Engineer: The target is large ribosomal subunit protein uL23 from Trueperaceae, possibly just one domain of it: MNPHDILLRPVLSEKAVNIIGAGKYSFFVHPHANRSQVKTAVERVFNVDVTKINMQNVRSKEKRLGKYVGRTPKRKKAIVTLAEGQRIQQLEGLT

The starting nanobody, numbered sequentially along its chain, is: EVQLVESGGGVVQPGGSLRLSCVASRITDSTDFMAWYRQTPGNQRDWLATINNEGDTAYADSVKGRFTVSRDNAKNTVYLQMNSLRPEDTALYYCRDLFGGYWGQGTLVTVSS

In silico complex, binder last:
């Protein structure tokens, strides 16, 4: 699995944005991605140094659209911590 | 896979303006976040601006207020409007599919009198 299949999109919720000041950035990643793959992908994409990674499995949920019922896709979330003083400017301030 | 082609570069006097275009040959989830970078000889590529599929933008401090990134999703095109150009803006300009990791070949901008 190449690095470009690992990072899917940033998590830009208010909670995720609030921890950016602590050097922590959240991403949805491929469900089969491991910590090493996520570290490599983030470092290559953004030219930063990752010091810590926390991984979470995001549970698939039932959702309704009127009379239709389906499920959200299974997802994995990674919270990466950058080396002191580093930031991912490419993703900050998107409004 | 995505192919990115930049255009619109050229020679312009200080204080002038140029509009760069980046045409993507395919839309995938990876094109949701597009970015512009520039590179001078002997240096790494510097990030300038990011735009997502919804039109949200971010800018490097060095270009904020002078450069504007935009996109036309119907044309699979991202633009960089560059105003108040300075000689230090002379560089090879690239667009990038940020999460897909694809780069264009670059378009040269030269700012000189």

Analyst: All the structures here are models, so every effect on binding is a prediction rather than a measurement.

Engineer: What happens with glutamine in place of the binder's Phe99, in CDR3?

Analyst: Predicted affinity falls sharply. Phe99 lies against the target's Leu7, Arg9, Pro10, Phe27, Phe46 and Leu91, and with glutamine the model finds no reliable placement for the binder. That largely nonpolar patch probably needs a greasy ring, which a polar amide cannot replace. The starting design remains the reference.

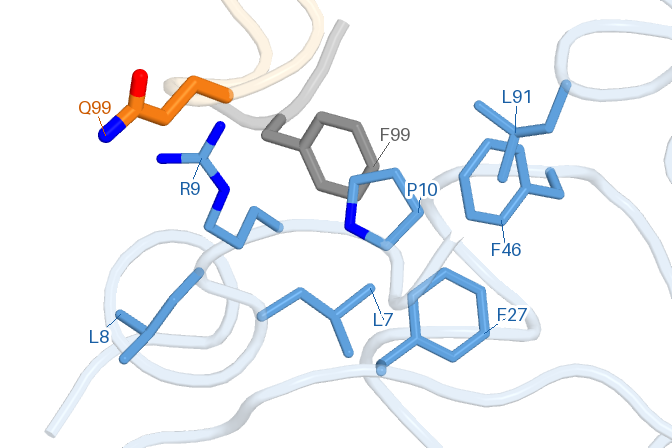
Glutamine in place of Phe99, overlaid on the earlier pose near the target's Pro10, Phe27 and Phe46, with the old side chain gray, the new one orange and target residues blue. These views use one predicted model apiece and draw its polar contacts as dashes; the text counts only contacts that most of the models share.

Engineer: And phenylalanine in place of Gly100, next along the loop?

Analyst: It is predicted to weaken binding greatly. Gly100 only grazes the target's His4, and the mutant has no dependable binding position. The loop may need glycine's small size or backbone freedom here.

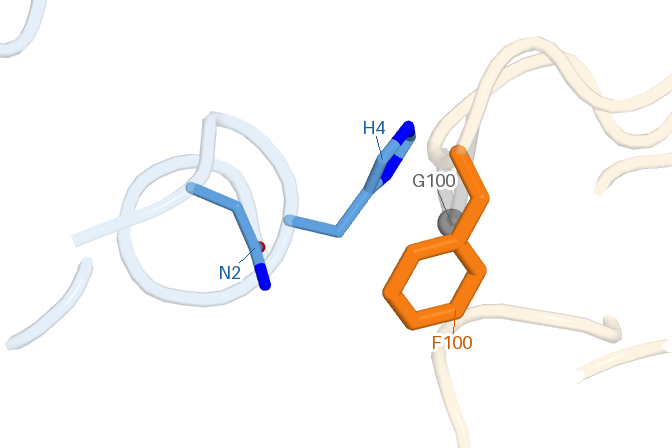
Phenylalanine in place of Gly100, with the target's Asn2 and His4.

Engineer: What about tryptophan in place of Leu98, also in CDR3?

Analyst: That mutant comes out far behind in the prediction. Leu98 rests against the target's Phe46, whereas tryptophan leaves the docking uncertain. Both are hydrophobic, so the trouble may be the shape of the larger, rigid ring.

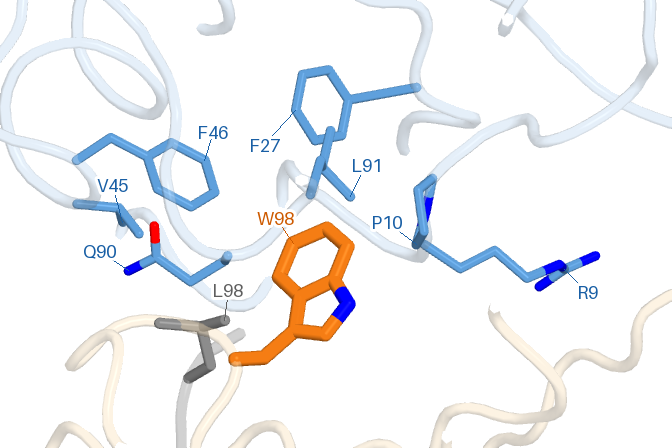
Tryptophan in place of Leu98, near the target's Val45, Phe46 and Leu91.

Engineer: Suppose we combine asparagine in place of Thr50, in CDR2, with isoleucine in place of Arg96, tyrosine in place of Leu98 and lysine in place of Gly100.

Analyst: The predicted effect is strongly negative. In the reference, Thr50 hydrogen-bonds to the backbone of the target's Gln90 and touches its Leu94, while CDR3's Arg96 hydrogen-bonds to the backbone of the target's Val45. Isoleucine's side chain cannot make such a bond, and the residues facing the target's Phe46 and His4 change too. No clear complex emerges, and the blame cannot be divided.

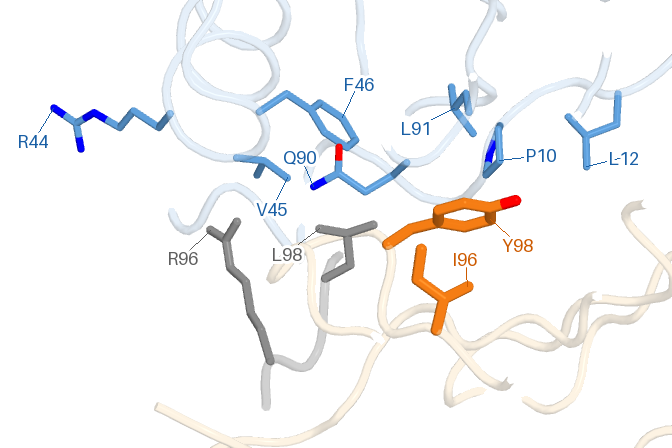
Tyrosine in place of Leu98 and isoleucine in place of Arg96, near the target's Val45, Phe46 and Gln90.

Engineer: How does tyrosine in place of Asp32, in CDR1, fare?

Analyst: Predicted affinity decreases steeply. Asp32 has no consistent contact with the target, yet the mutant cannot be placed reliably, so the contacts do not explain this result. The acid might help shape the loop or complement nearby positive charge.

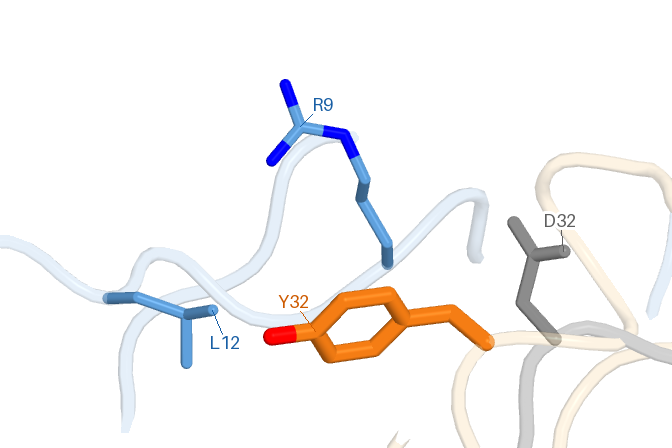
Tyrosine in place of Asp32, with the target's Arg9 and Leu12.

Engineer: What does threonine in place of Leu98 do?

Analyst: It is predicted to weaken binding severely. Leucine's fit against the target's Phe46 gives way to an unsettled complex. Threonine is shorter and more polar, so it probably covers that ring poorly.

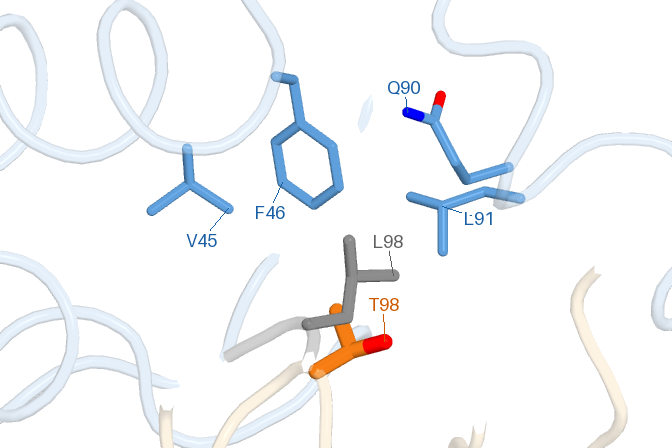
Threonine in place of Leu98, near the target's Val45, Phe46 and Leu91.

Engineer: And tyrosine in place of Leu98, by itself?

Analyst: Again predicted affinity falls a long way, and the model cannot settle on a binding position. With both larger aromatics and a smaller polar residue behind leucine, I infer that the space beside the target's Phe46 suits a medium aliphatic side chain. The reference is still the starting design.

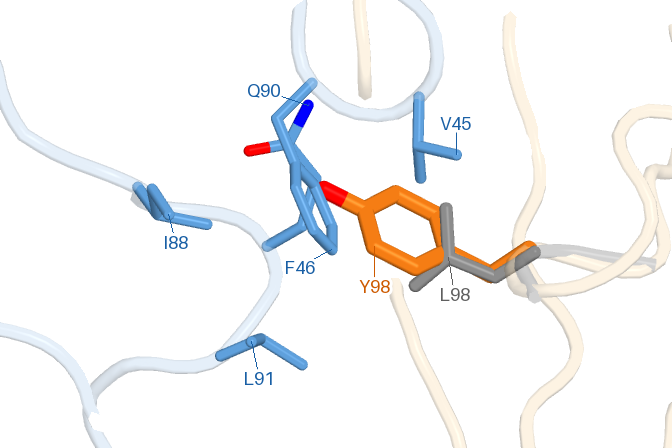
Tyrosine in place of Leu98, overlaid on the earlier pose near the target's Phe46, Ile88 and Leu91.

Engineer: Take leucine in place of Phe33, in CDR1, along with aspartate in place of Asn53, aspartate in place of Glu54 and lysine in place of Asp56, in CDR2.

Analyst: Predicted affinity rises, and this mutant becomes the reference. Asp53 forms a salt bridge with the target's Arg9, where asparagine had no steady contact. The binder's Asp32 also pairs with Arg9, and its Tyr102 meets the target's His4. Leu33 keeps the target's Pro10 but loses Leu94, Lys56 keeps Leu94 but loses Thr95, and position 54 still has no lasting contact. Charge pairing may outweigh the lost packing, but no single mutation can take the credit.

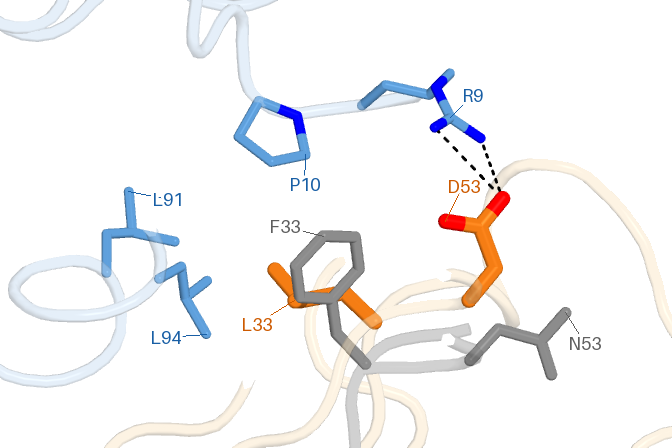
Leucine in place of Phe33 and aspartate in place of Asn53, with the target's Arg9, Pro10 and Leu94.

Engineer: From there, what about glutamate in place of Asp29, in CDR1, phenylalanine in place of Leu33, arginine in place of Asp54 and aspartate in place of Lys56?

Analyst: This combination comes out behind in the prediction and is not kept. Phe33 regains the target's Leu94, and Asp56 touches it as lysine did. Glu29 loses a faint contact with the target's Leu8, and Arg54 finds no steady partner. Elsewhere, the binder loses Asp53's salt bridge to Arg9, Arg96's bond to Val45 and Tyr102's contact with His4. Those indirect losses may account for the result, though their cause is not isolated.

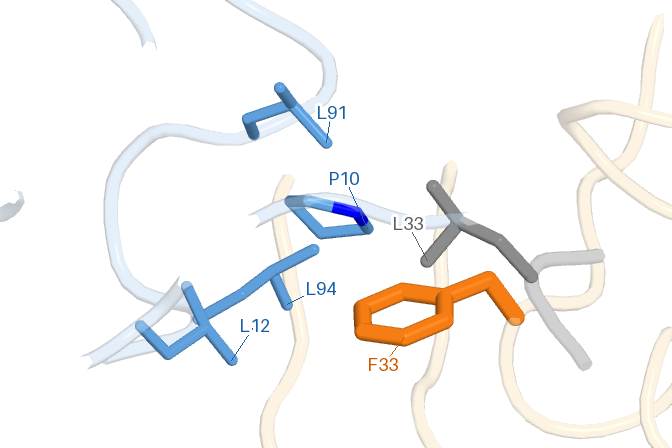
Phenylalanine in place of Leu33, with the target's Pro10, Leu12 and Leu94.

Engineer: What comes of tyrosine in place of Phe99?

Analyst: The predicted effect is negative, and large. The ring keeps most of its target neighbors, now including Leu8, but loses Leu91. A new backbone hydrogen bond between the binder's Thr57 and the target's Thr95 does not compensate. As with glutamine, a polar group seems unwelcome in this patch, even a lone hydroxyl.

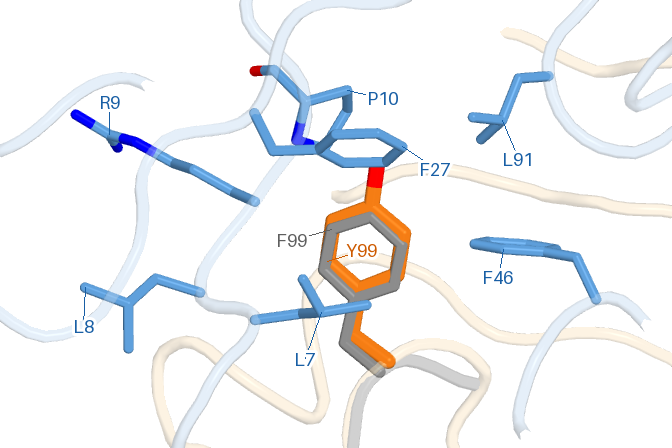
Tyrosine in place of Phe99, with the target's Leu7, Pro10, Phe27, Phe46 and Leu91.

Engineer: How about leucine in place of Lys56?

Analyst: It is predicted to strengthen binding, so it joins the reference. Lysine touches the target's Leu94, while leucine reaches both Leu94 and Thr95, and the binder's neighboring Thr57 gains a backbone-to-backbone hydrogen bond with Thr95. An uncharged, nonpolar side chain plausibly helps the target's C-terminal tail settle against CDR2.

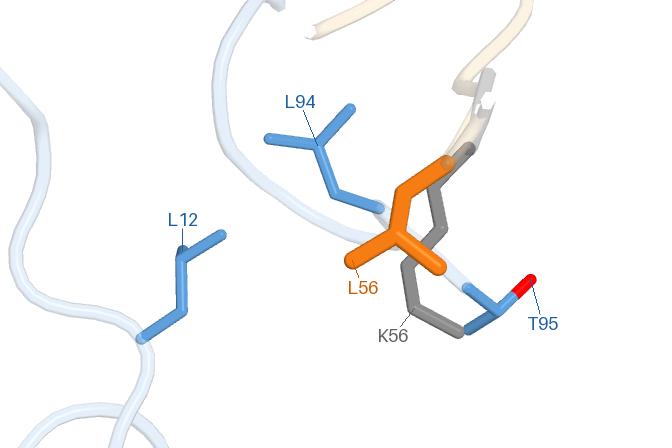
Leucine in place of Lys56, with the target's Leu12, Leu94 and Thr95.

Engineer: What follows from asparagine in place of Tyr102, in CDR3?

Analyst: Predicted affinity decreases. Tyrosine lies against the target's His4, and asparagine makes no lasting contact. It probably lacks the reach and broad face to cover the histidine ring, so Tyr102 stays.

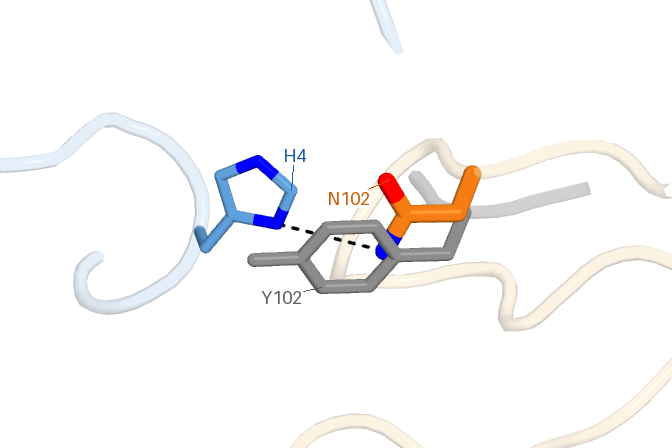
Asparagine in place of Tyr102, with the target's His4.

Engineer: And aspartate in place of Thr50?

Analyst: The mutant comes out well behind in the prediction, by a wide margin. Threonine bonds to the backbone of the target's Gln90 and touches Leu94, but aspartate yields no trustworthy arrangement. If the hydroxyl donates to a backbone carbonyl, a carboxylate cannot take over, and it would also put a charge beside nonpolar surface.

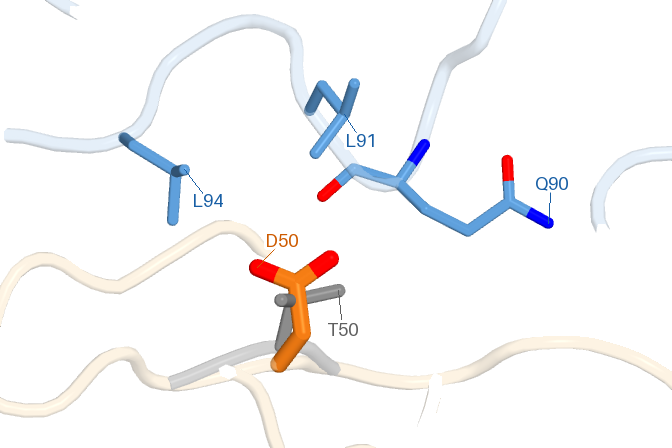
Aspartate in place of Thr50, overlaid on the earlier pose near the target's Gln90, Leu91 and Leu94.

Engineer: What does tryptophan in place of Leu33 do?

Analyst: Predicted affinity increases, making this the new reference. Leucine touches only the target's Pro10, whereas tryptophan spans Pro10, Leu12, Leu91 and Leu94. The binder's Arg96 also comes to rest against the target's Val45, although Thr50 loses touch with Leu94. The broad indole ring appears to cover hydrophobic surface that leucine leaves open.

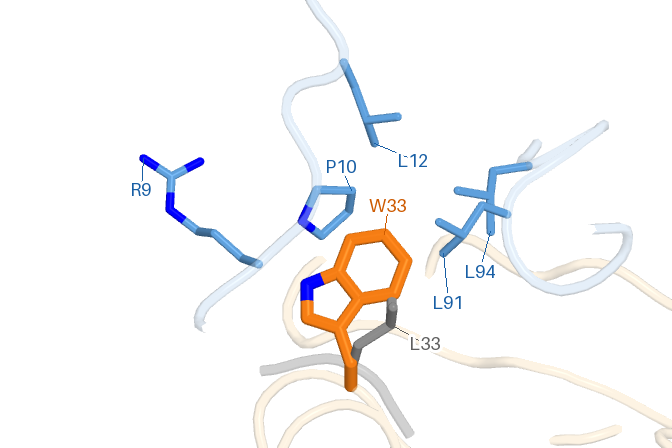
Tryptophan in place of Leu33, with the target's Pro10, Leu12, Leu91 and Leu94.

Engineer: Consider tyrosine in place of Asp29, serine in place of Trp33, tyrosine in place of Phe99 and tryptophan in place of Gly100.

Analyst: Together they are predicted to weaken binding drastically, and the complex is poorly defined. In the reference, Asp29 sits near the like charge of the target's Asp5, and Gly100 makes a backbone hydrogen bond to the target's His4. Any relief from removing that charge is hidden, since serine gives up the large ring, Tyr99 is already unfavorable alone and the glycine is replaced. Their separate shares are unknown.

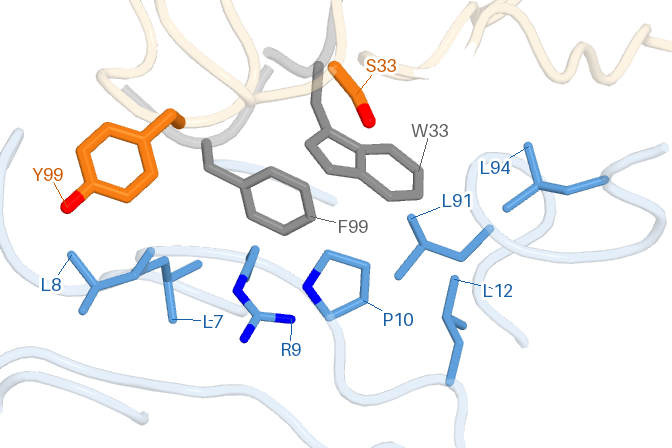
Tyrosine in place of Phe99 and serine in place of Trp33, overlaid on the earlier pose near the target's Pro10, Leu91 and Leu94.

Engineer: What about phenylalanine in place of Trp33, on its own?

Analyst: Predicted affinity falls markedly. Phenylalanine keeps the target's Pro10, Leu12 and Leu94 but misses Leu91. The binder also loses the hydrogen bond from framework Tyr37 to Gln90, Arg96's packing against Val45 and Phe99's contact with Leu8, though Phe99 gains a backbone bond to His4. Aromatic character alone seems insufficient, and tryptophan's extra reach may help seat the surrounding interface.

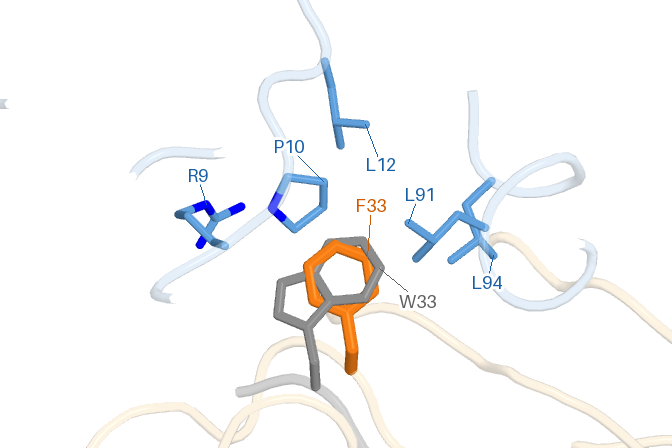
Phenylalanine in place of Trp33, with the target's Pro10, Leu12, Leu91 and Leu94.

Engineer: How does glutamate in place of Gly55, in CDR2, turn out?

Analyst: Predicted affinity is essentially unchanged. Either residue only brushes the target's Thr95, so the added side chain probably points toward solvent. The reference keeps glycine.

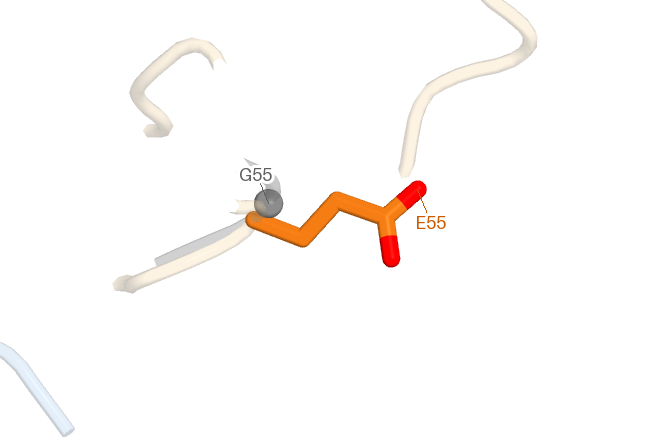
Glutamate in place of Gly55, with no target residue close enough to be drawn.

Engineer: Now take lysine in place of Trp33, aspartate in place of Thr50, serine in place of Thr57 and isoleucine in place of Tyr102.

Analyst: The predicted effect is heavily negative, with no convincing docked arrangement. The mutations alter the residues that cover the target's Pro10 patch, bond to Gln90 and Thr95, and lie against His4. Asp50 is already damaging alone, and lysine brings charge to a hydrophobic surface, but this mutant says little about Ser57 or Ile102 individually.

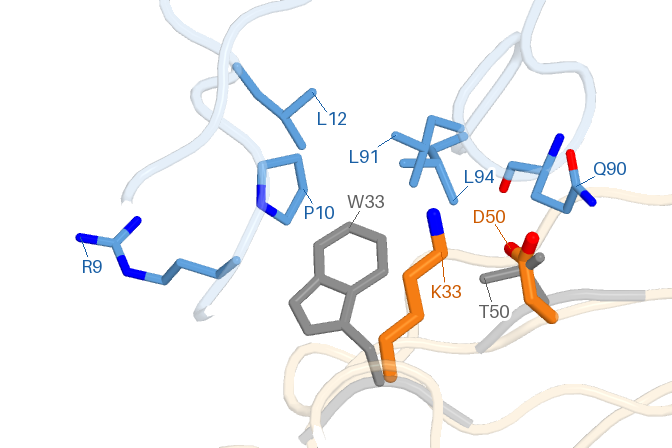
Lysine in place of Trp33 and aspartate in place of Thr50, overlaid on the earlier pose near the target's Pro10, Gln90 and Leu94.

Engineer: And isoleucine in place of Thr57?

Analyst: It comes out about level in the prediction. The hydrogen bond to the target's Thr95 persists, and because it joins the two backbones, the side chain probably matters little. The reference keeps threonine.

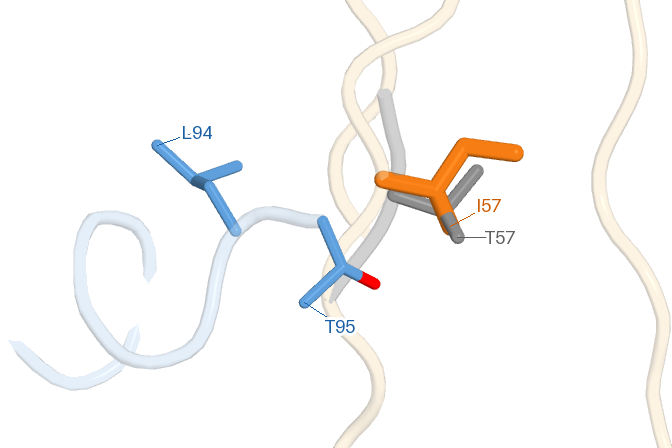
Isoleucine in place of Thr57, with the target's Leu94 and Thr95.

Engineer: Which design is best overall?

Analyst: It carries tryptophan in place of Phe33, aspartate in place of Asn53, aspartate in place of Glu54 and leucine in place of Asp56. It comes out far ahead of the start in the prediction, with a confidently modeled interface. Its sequence is: EVQLVESGGGVVQPGGSLRLSCVASRITDSTDWMAWYRQTPGNQRDWLATINDDGLTAYADSVKGRFTVSRDNAKNTVYLQMNSLRPEDTALYYCRDLFGGYWGQGTLVTVSS

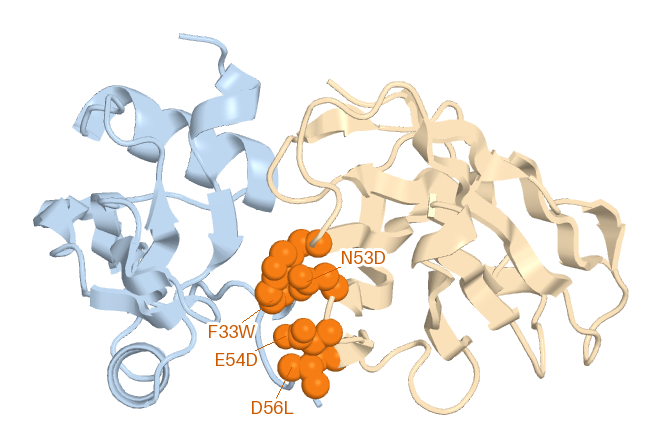
The whole final complex, with the target pale blue, the binder pale orange and the side chains that differ from the start as orange spheres.

Engineer: So what does this target want from a binder?

Analyst: The predictions favor closely fitted hydrophobic side chains. That means phenylalanine at binder position 99 against the target's Pro10, Phe27 and Phe46, tryptophan at 33 reaching from Pro10 to Leu91 and Leu94, leucine at 98 beside Phe46, and leucine at 56 along the tail.

Around that core, they favor keeping the binder's Thr50 for its bond to Gln90, and Gly100 and Tyr102 beside His4. Arg96 and framework Tyr37, Gln44 and Trp47 also contact the target, but none is tested alone. Asp53 and Asp54 arrive only in a group, and the salt bridges to the target's Arg9 are not among the final contacts, so their value is uncertain. Binder positions 55 and 57 tolerate the mutations tried.

The predictions disfavor polar groups at 99, aromatics or threonine at 98, a smaller ring at 33, aspartate at 50, bulk at 100 and tyrosine at 32.